A nanobody against a DUF559 domain protein from Arthrobacter

The surface that this nanobody covers on its target, a DUF559 domain-containing protein from Arthrobacter, consists mainly of a long helix and the short turn and loop that precede it. Acidic, basic and aromatic side chains lie close together there. All the structures and effects on binding described here are computed, and however reasonable they look, none has been measured.

The target sequence is MRLILARTKLGEPVLNHVIRNSWGQPAVWPDAAYPEHRLALQYDGGHHSDPVQAARDRKRQEVTERLGWTELRIFKDDLDGDKPFVVEKVRATLQGLLRRQASGTWGSAP

The starting nanobody sequence is EVQLVESGGGVVQPGGSLRLSCVASRITVSKTIMAWYRQTPGNQRDWLATINPDGDTTYADSVKGRFTVSRDNAKNTVYLQMNSLRPEDTALYYCRDVNNNYWGQGTLVTVSS

Both chains are numbered sequentially, without an antibody numbering scheme. In the starting model, the binder's CDR3 and framework meet target Asp77, Asp78, Phe85, Glu88 and Lys89, while CDR2 reaches along the helix to target Arg99. Each variant makes one replacement in the binder and is compared with the baseline, the most favorable design up to that point.

The first variant, I33M, changes a CDR1 isoleucine that only grazes target Thr93. The replacement is expected to enhance affinity, and it enters the baseline. Met33 lies against target Phe85 and Lys89. Methionine is longer and more flexible than the branched isoleucine, which probably lets it reach nonpolar surface that was out of range.

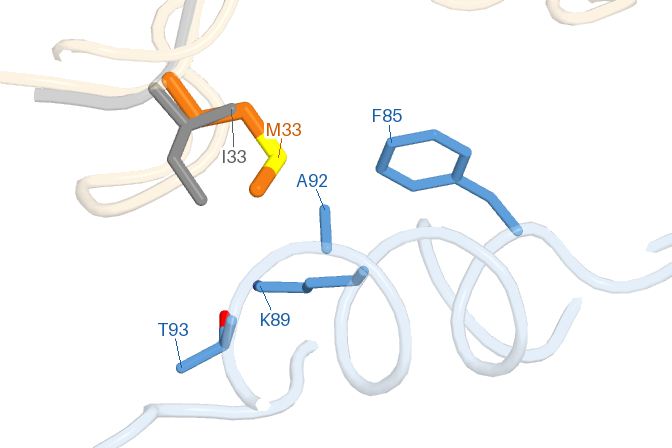
I33M, with the old side chain in gray, the new one in orange, and target Phe85, Lys89, Ala92 and Thr93 in blue. Dashes in these pictures mark polar contacts in a single prediction; the text counts only contacts that most of the models share.

In CDR2, T50P replaces a threonine that makes marginal contact with target Phe85. Affinity is again expected to rise, and the proline is kept. It rests against target Phe85 and Glu88. Nearby, binder Tyr37 gains contact with Phe85, binder Gln44 meets target Asp80, and binder Trp47 forms a hydrogen bond to the backbone of target Lys83, although Met33 loses its contact with Lys89. A compact nonpolar ring seems to suit the phenylalanine and to let the neighboring framework settle closer.

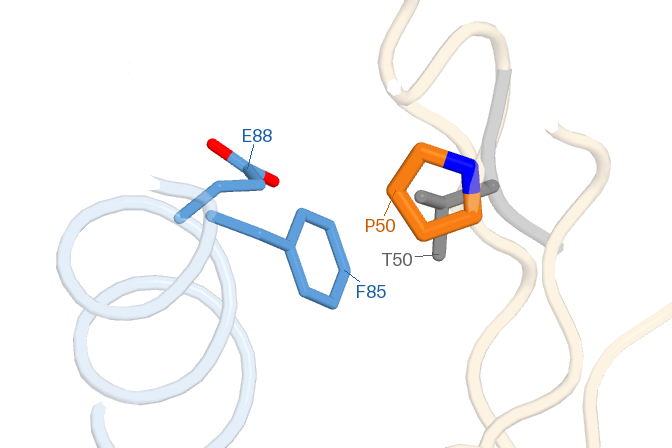
T50P beside target Phe85 and Glu88.

Thr32 of the binder's CDR1 has no lasting contact with the target. T32R is expected to leave affinity about the same, so threonine stays. The arginine finds no regular partner either, despite its length and charge. Being next in sequence to an interface residue does not ensure that a side chain takes part.

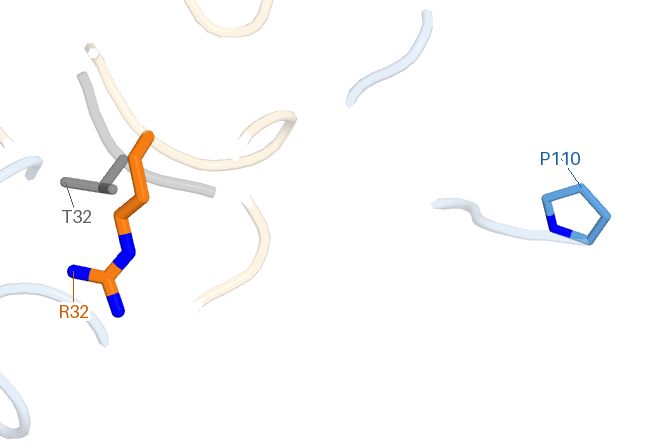
T32R, shown with target Pro110.

D56H replaces a CDR2 aspartate that forms a salt bridge with target Arg99. This variant is expected to enhance affinity and becomes the baseline. His56 lies against the same arginine without the salt bridge. An imidazole ring offers a flat face to an arginine side chain, and that contact may be worth more here than an ion pair competing with water. Binder Asp54 still supplies a negative charge to Arg99.

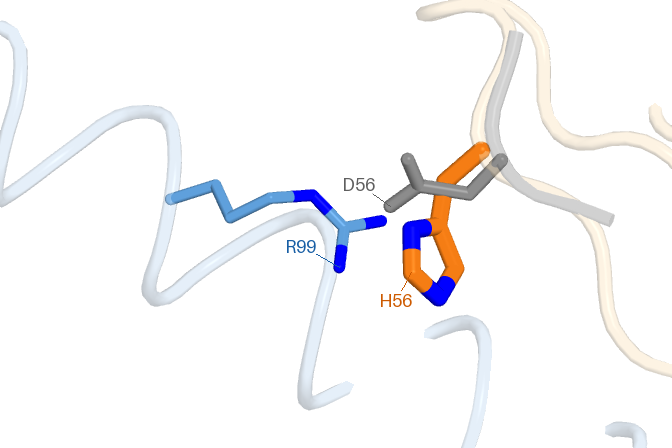
D56H next to target Arg99.

Asn52, also in the binder's CDR2, makes a hydrogen bond to the backbone of target Ala92. With N52A, no appreciable change in affinity is expected, and the baseline keeps asparagine. Alanine loses the bond and makes no persistent contact in its place. The bond may contribute little overall, since forming it means giving up similar bonds to water.

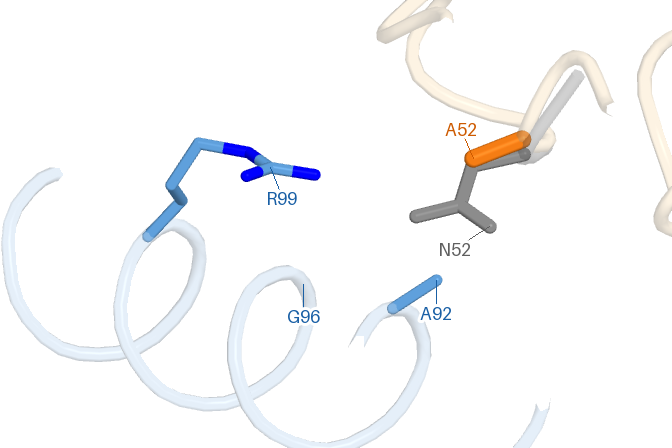
N52A with target Ala92, Gly96 and Arg99.

In CDR3, N99Q lengthens an asparagine that brushes target Leu72, Arg73, Phe75 and Lys89. Expected affinity is essentially unchanged, and the replacement is set aside. Glutamine has only faint contact with Arg73 and Phe75, so the extra methylene creates no firm interaction.

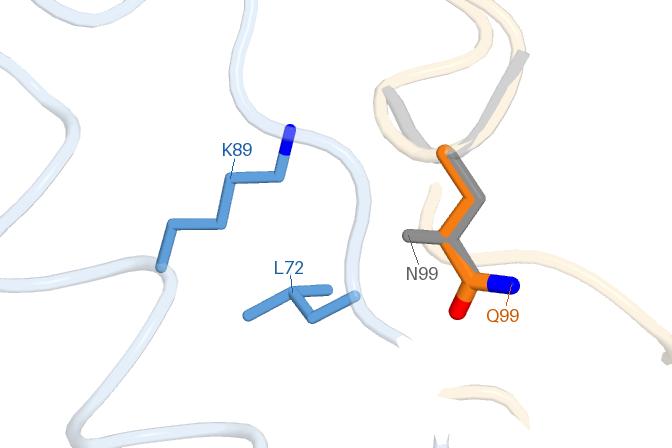
N99Q near target Leu72 and Lys89.

D54E lengthens the CDR2 aspartate that forms a salt bridge with target Arg99. The replacement is expected to reduce affinity and is dropped. Glutamate still lies against Arg99, but its salt bridge moves to target Arg100. The charge is conserved, so the likely cause is geometry: the shorter side chain holds its carboxylate where Arg99 can use it, and the neighboring arginine appears to be a poorer substitute.

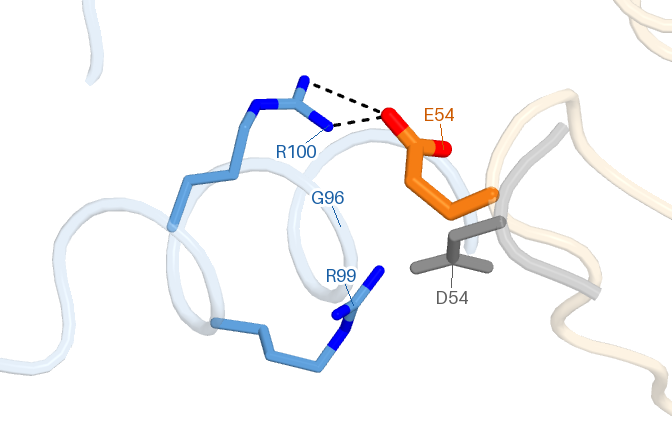
D54E with target Gly96, Arg99 and Arg100.

H56N exchanges the binder histidine lying against target Arg99 for a small amide. Lower affinity is expected, and histidine remains. Asn56 has no sustained contact with the target, and binder Gln44 also loses touch with target Asp80. Asparagine can mimic some of histidine's hydrogen bonding but lacks its ring, which suggests that the ring's surface matters here.

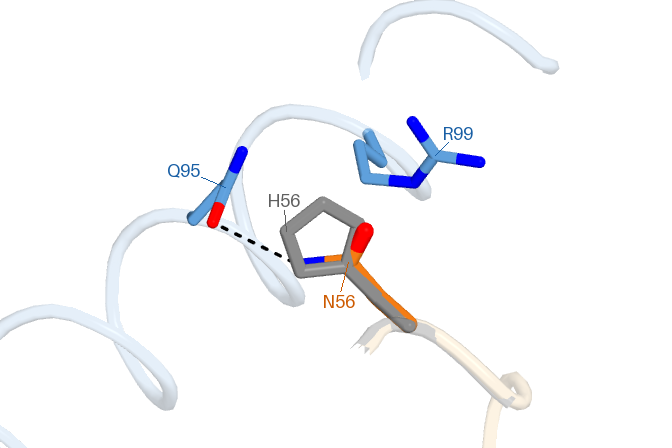
H56N alongside target Gln95 and Arg99.

Binder Asn100, in CDR3, just skims target Phe75. N100H is expected to be neutral for affinity and is not adopted. The histidine is no better engaged with Phe75, so the two rings apparently do not come together closely. Elsewhere, binder His56 gains a hydrogen bond to target Arg99, with no evident benefit.

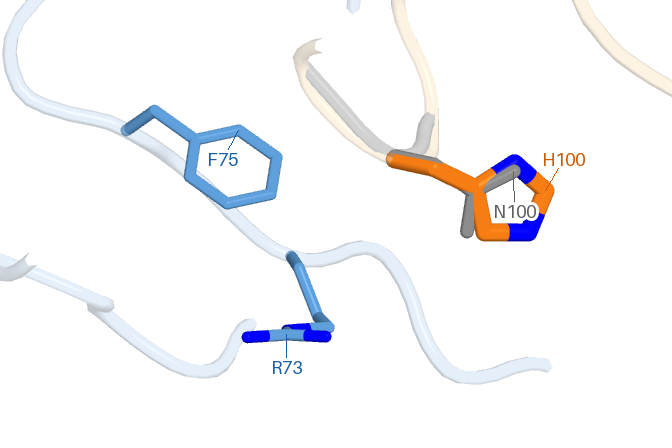
N100H near target Arg73 and Phe75.

Y102V removes an aromatic ring from a CDR3 position that makes no regular contact with the target. Affinity is expected to hold steady, and tyrosine is retained. Valine likewise stays clear of the target, and binder Gln44 loses its contact with target Asp80. The ring seems to add little to the interface.

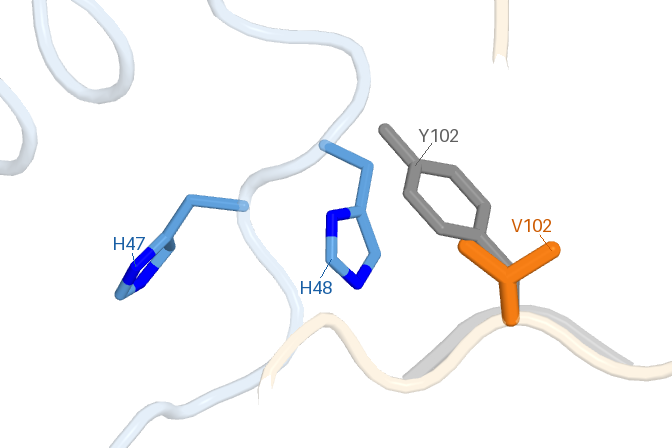
Y102V, shown with target His47 and His48.

N99D puts a negative charge on the CDR3 position that lightly touches target Leu72, Arg73, Phe75 and Lys89. The expected affinity matches that of the baseline, which stays as it is. Aspartate keeps only a glancing contact with Phe75 and forms no salt bridge with Arg73 or Lys89. Opposite charges in the neighborhood presumably help little unless the side chains can meet.

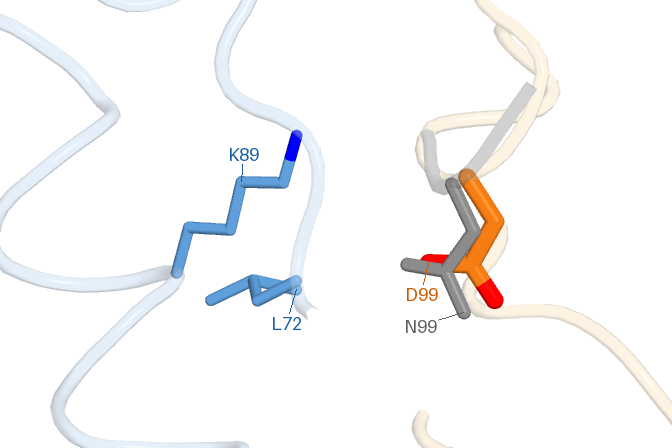
N99D near target Leu72 and Lys89.

Y102Q places a flexible polar side chain where binder Tyr102 stands apart from the target. No real shift in affinity is expected, and the variant goes no further. Glutamine finds no partner. Binder Met33 regains contact with target Lys89 while binder Gln44 loses target Asp80, rearrangements that may simply reflect small differences between models.

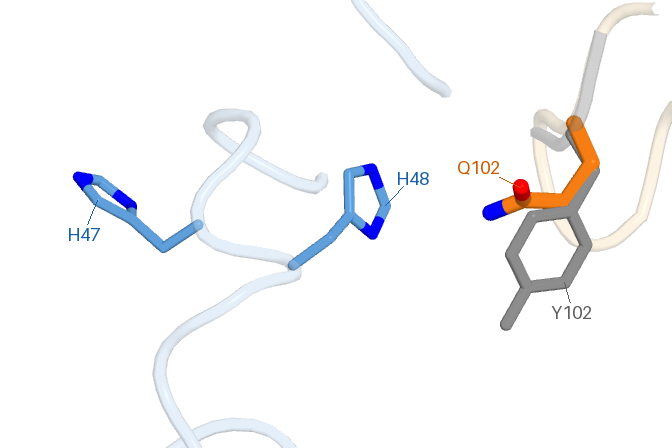
Y102Q, shown with target His47 and His48.

P50L puts a larger aliphatic side chain in place of the binder proline that rests on target Phe85. The variant is expected to bind about as well as the baseline, and proline stays. Leucine touches Phe85 and also target Ala92. However, binder Met33 loses Phe85, binder Trp47 loses its hydrogen bond to the Lys83 backbone, and binder Thr58 loses its bond to target Glu88. The position appears to welcome nonpolar character, with the extra reach of leucine offset by disturbance of its neighbors.

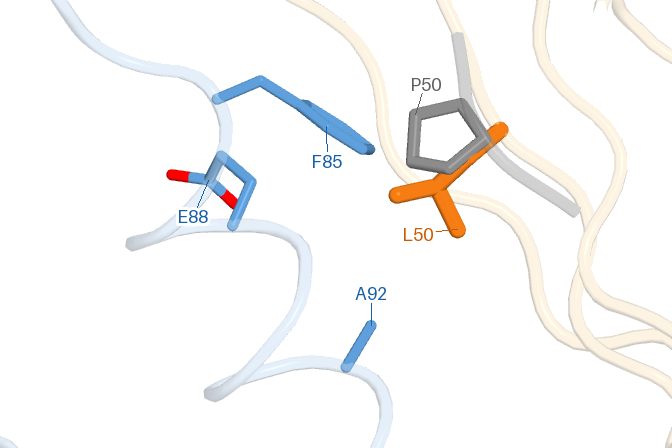
P50L among target Phe85, Glu88 and Ala92.

Binder Arg96, at the base of CDR3, forms a salt bridge with target Asp78 and sits near the like charge of target Lys89. R96K is expected to reduce affinity sharply, and it is rejected. The lysine forms salt bridges with both Asp77 and Asp78, but the surrounding contacts suffer. Binder Arg45 loses its salt bridge with Asp77, binder Asn101 loses its hydrogen bond to the same residue, and Met33 comes away from Phe85. Lysine probably draws Asp77 from its other partners, whereas the broad guanidinium group of arginine engages Asp78 and leaves that network intact.

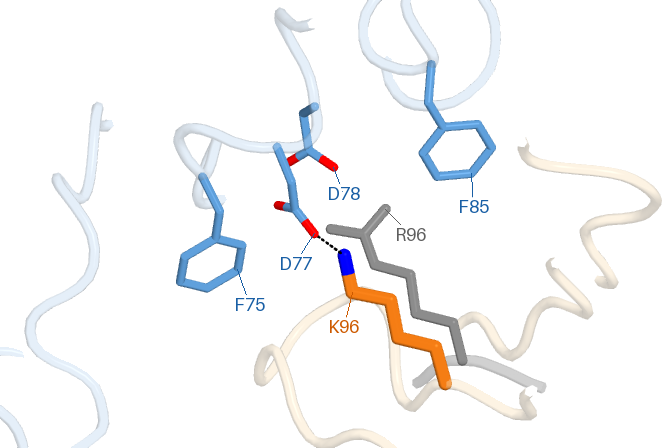
R96K with target Phe75, Asp77, Asp78 and Phe85.

Y102F removes just the hydroxyl from the binder tyrosine that has no stable target partner. The replacement is expected to make little difference to affinity and is not carried forward. Phenylalanine also remains outside the interface, consistent with a hydroxyl that plays no part in recognition.

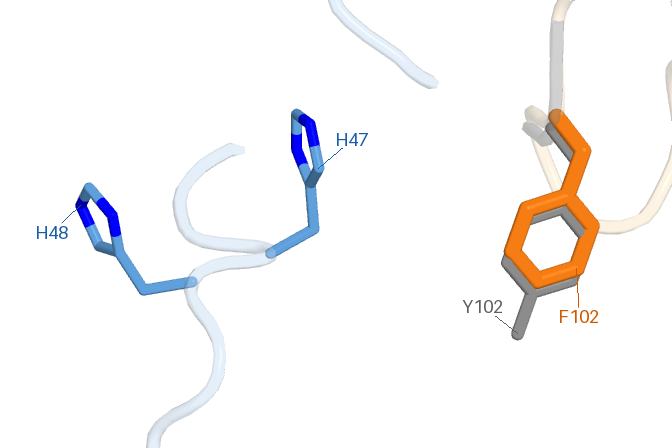
Y102F, shown with target His47 and His48.

Y102G takes away the whole of that unengaged side chain. Affinity is expected to stay at about the baseline level, so tyrosine remains. Glycine makes no lasting contact, and binder His56 gains a hydrogen bond to target Arg99. Aromatic, branched, polar and absent side chains all fare alike here, which suggests that the target is indifferent to this position.

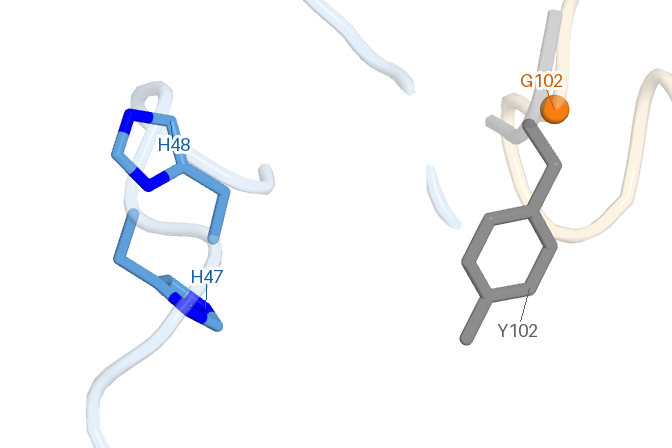
Y102G, shown with target His47 and His48.

H56F substitutes a purely hydrocarbon ring for the binder histidine that lies against target Arg99. Expected affinity falls, and the baseline keeps histidine. Phenylalanine leaves Arg99 for target Ala92 and Gln95, and binder Met33 regains contact with Lys89. Aromatic character alone is evidently insufficient. Histidine fares better than aspartate, asparagine and phenylalanine, perhaps because only it combines a flat ring with the polarity suited to an arginine.

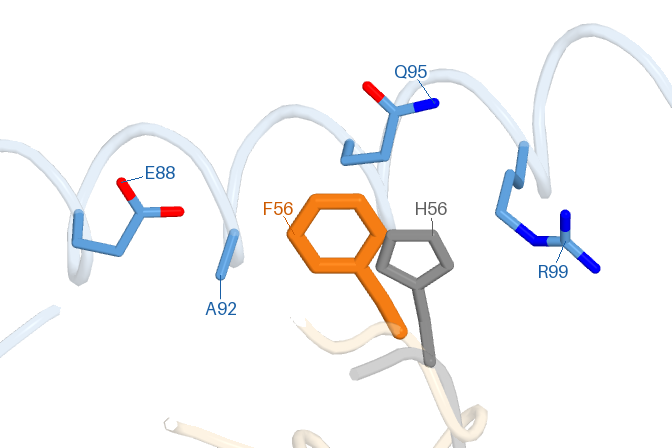
H56F with target Glu88, Ala92, Gln95 and Arg99.

D54Q removes the charge from the CDR2 position that pairs with target Arg99, and also lengthens the side chain. It is expected to reduce affinity, so aspartate is retained. Glutamine only brushes target Arg100, and binder Asn52 loses its hydrogen bond to the Ala92 backbone. Both glutamate and glutamine forfeit the salt bridge with Arg99, which points to that particular pairing as the feature worth preserving.

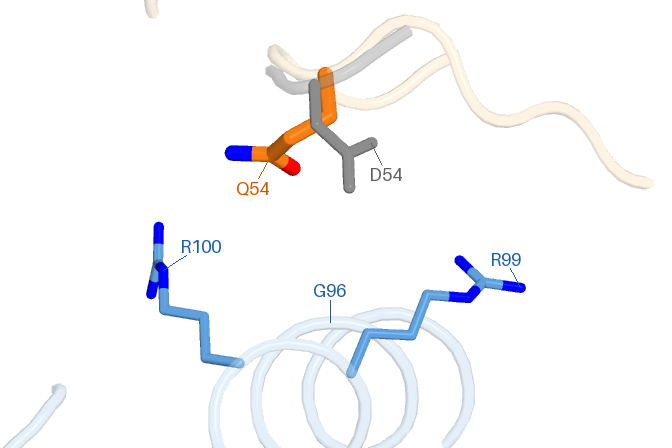
D54Q with target Gly96, Arg99 and Arg100.

The best design overall carries I33M, T50P and D56H. It is expected to have much higher affinity than the starting nanobody, and its interface is predicted with confidence.

The final sequence is EVQLVESGGGVVQPGGSLRLSCVASRITVSKTMMAWYRQTPGNQRDWLAPINPDGHTTYADSVKGRFTVSRDNAKNTVYLQMNSLRPEDTALYYCRDVNNNYWGQGTLVTVSS

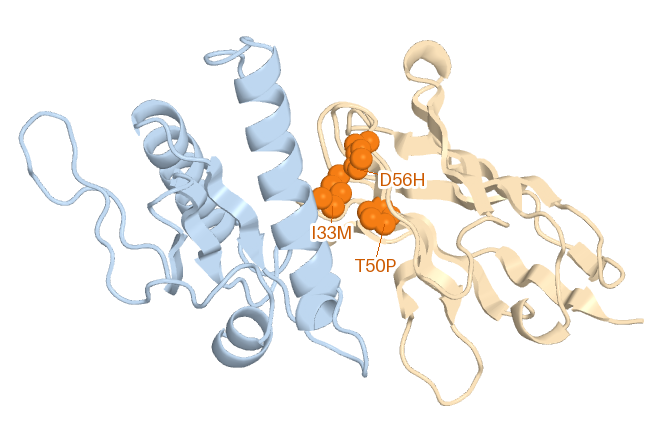
The final complex, with the target in pale blue, the binder in pale orange, and the side chains that differ from the start as orange spheres.

The predictions favor a binder that surrounds target Phe85 with nonpolar side chains. Met33 and Pro50 do this together with binder Tyr37, Trp47 and Val98. Position 33 benefits from a long, flexible side chain, and position 50 from a compact one, with leucine tolerated but offering no further gain. Around this center, binder Thr58 forms hydrogen bonds with target Glu88 and Arg91, and binder Gln44 and Trp47 with the backbone of the target's loop, although those binder positions were not varied.

The charged sites on either side call for more exact partners. At the acidic turn, the models favor arginine at binder position 96 to pair with target Asp78, leaving Asp77 to binder Arg45, Asn101 and Trp103. At target Arg99, they favor the short carboxylate of binder Asp54 and the polar ring of binder His56. The replacements to avoid look conservative on paper: lysine at 96 above all, then glutamate or glutamine at 54, and asparagine or phenylalanine at 56. Binder positions 32, 52, 99, 100 and 102 accept the replacements tried with little predicted effect on affinity.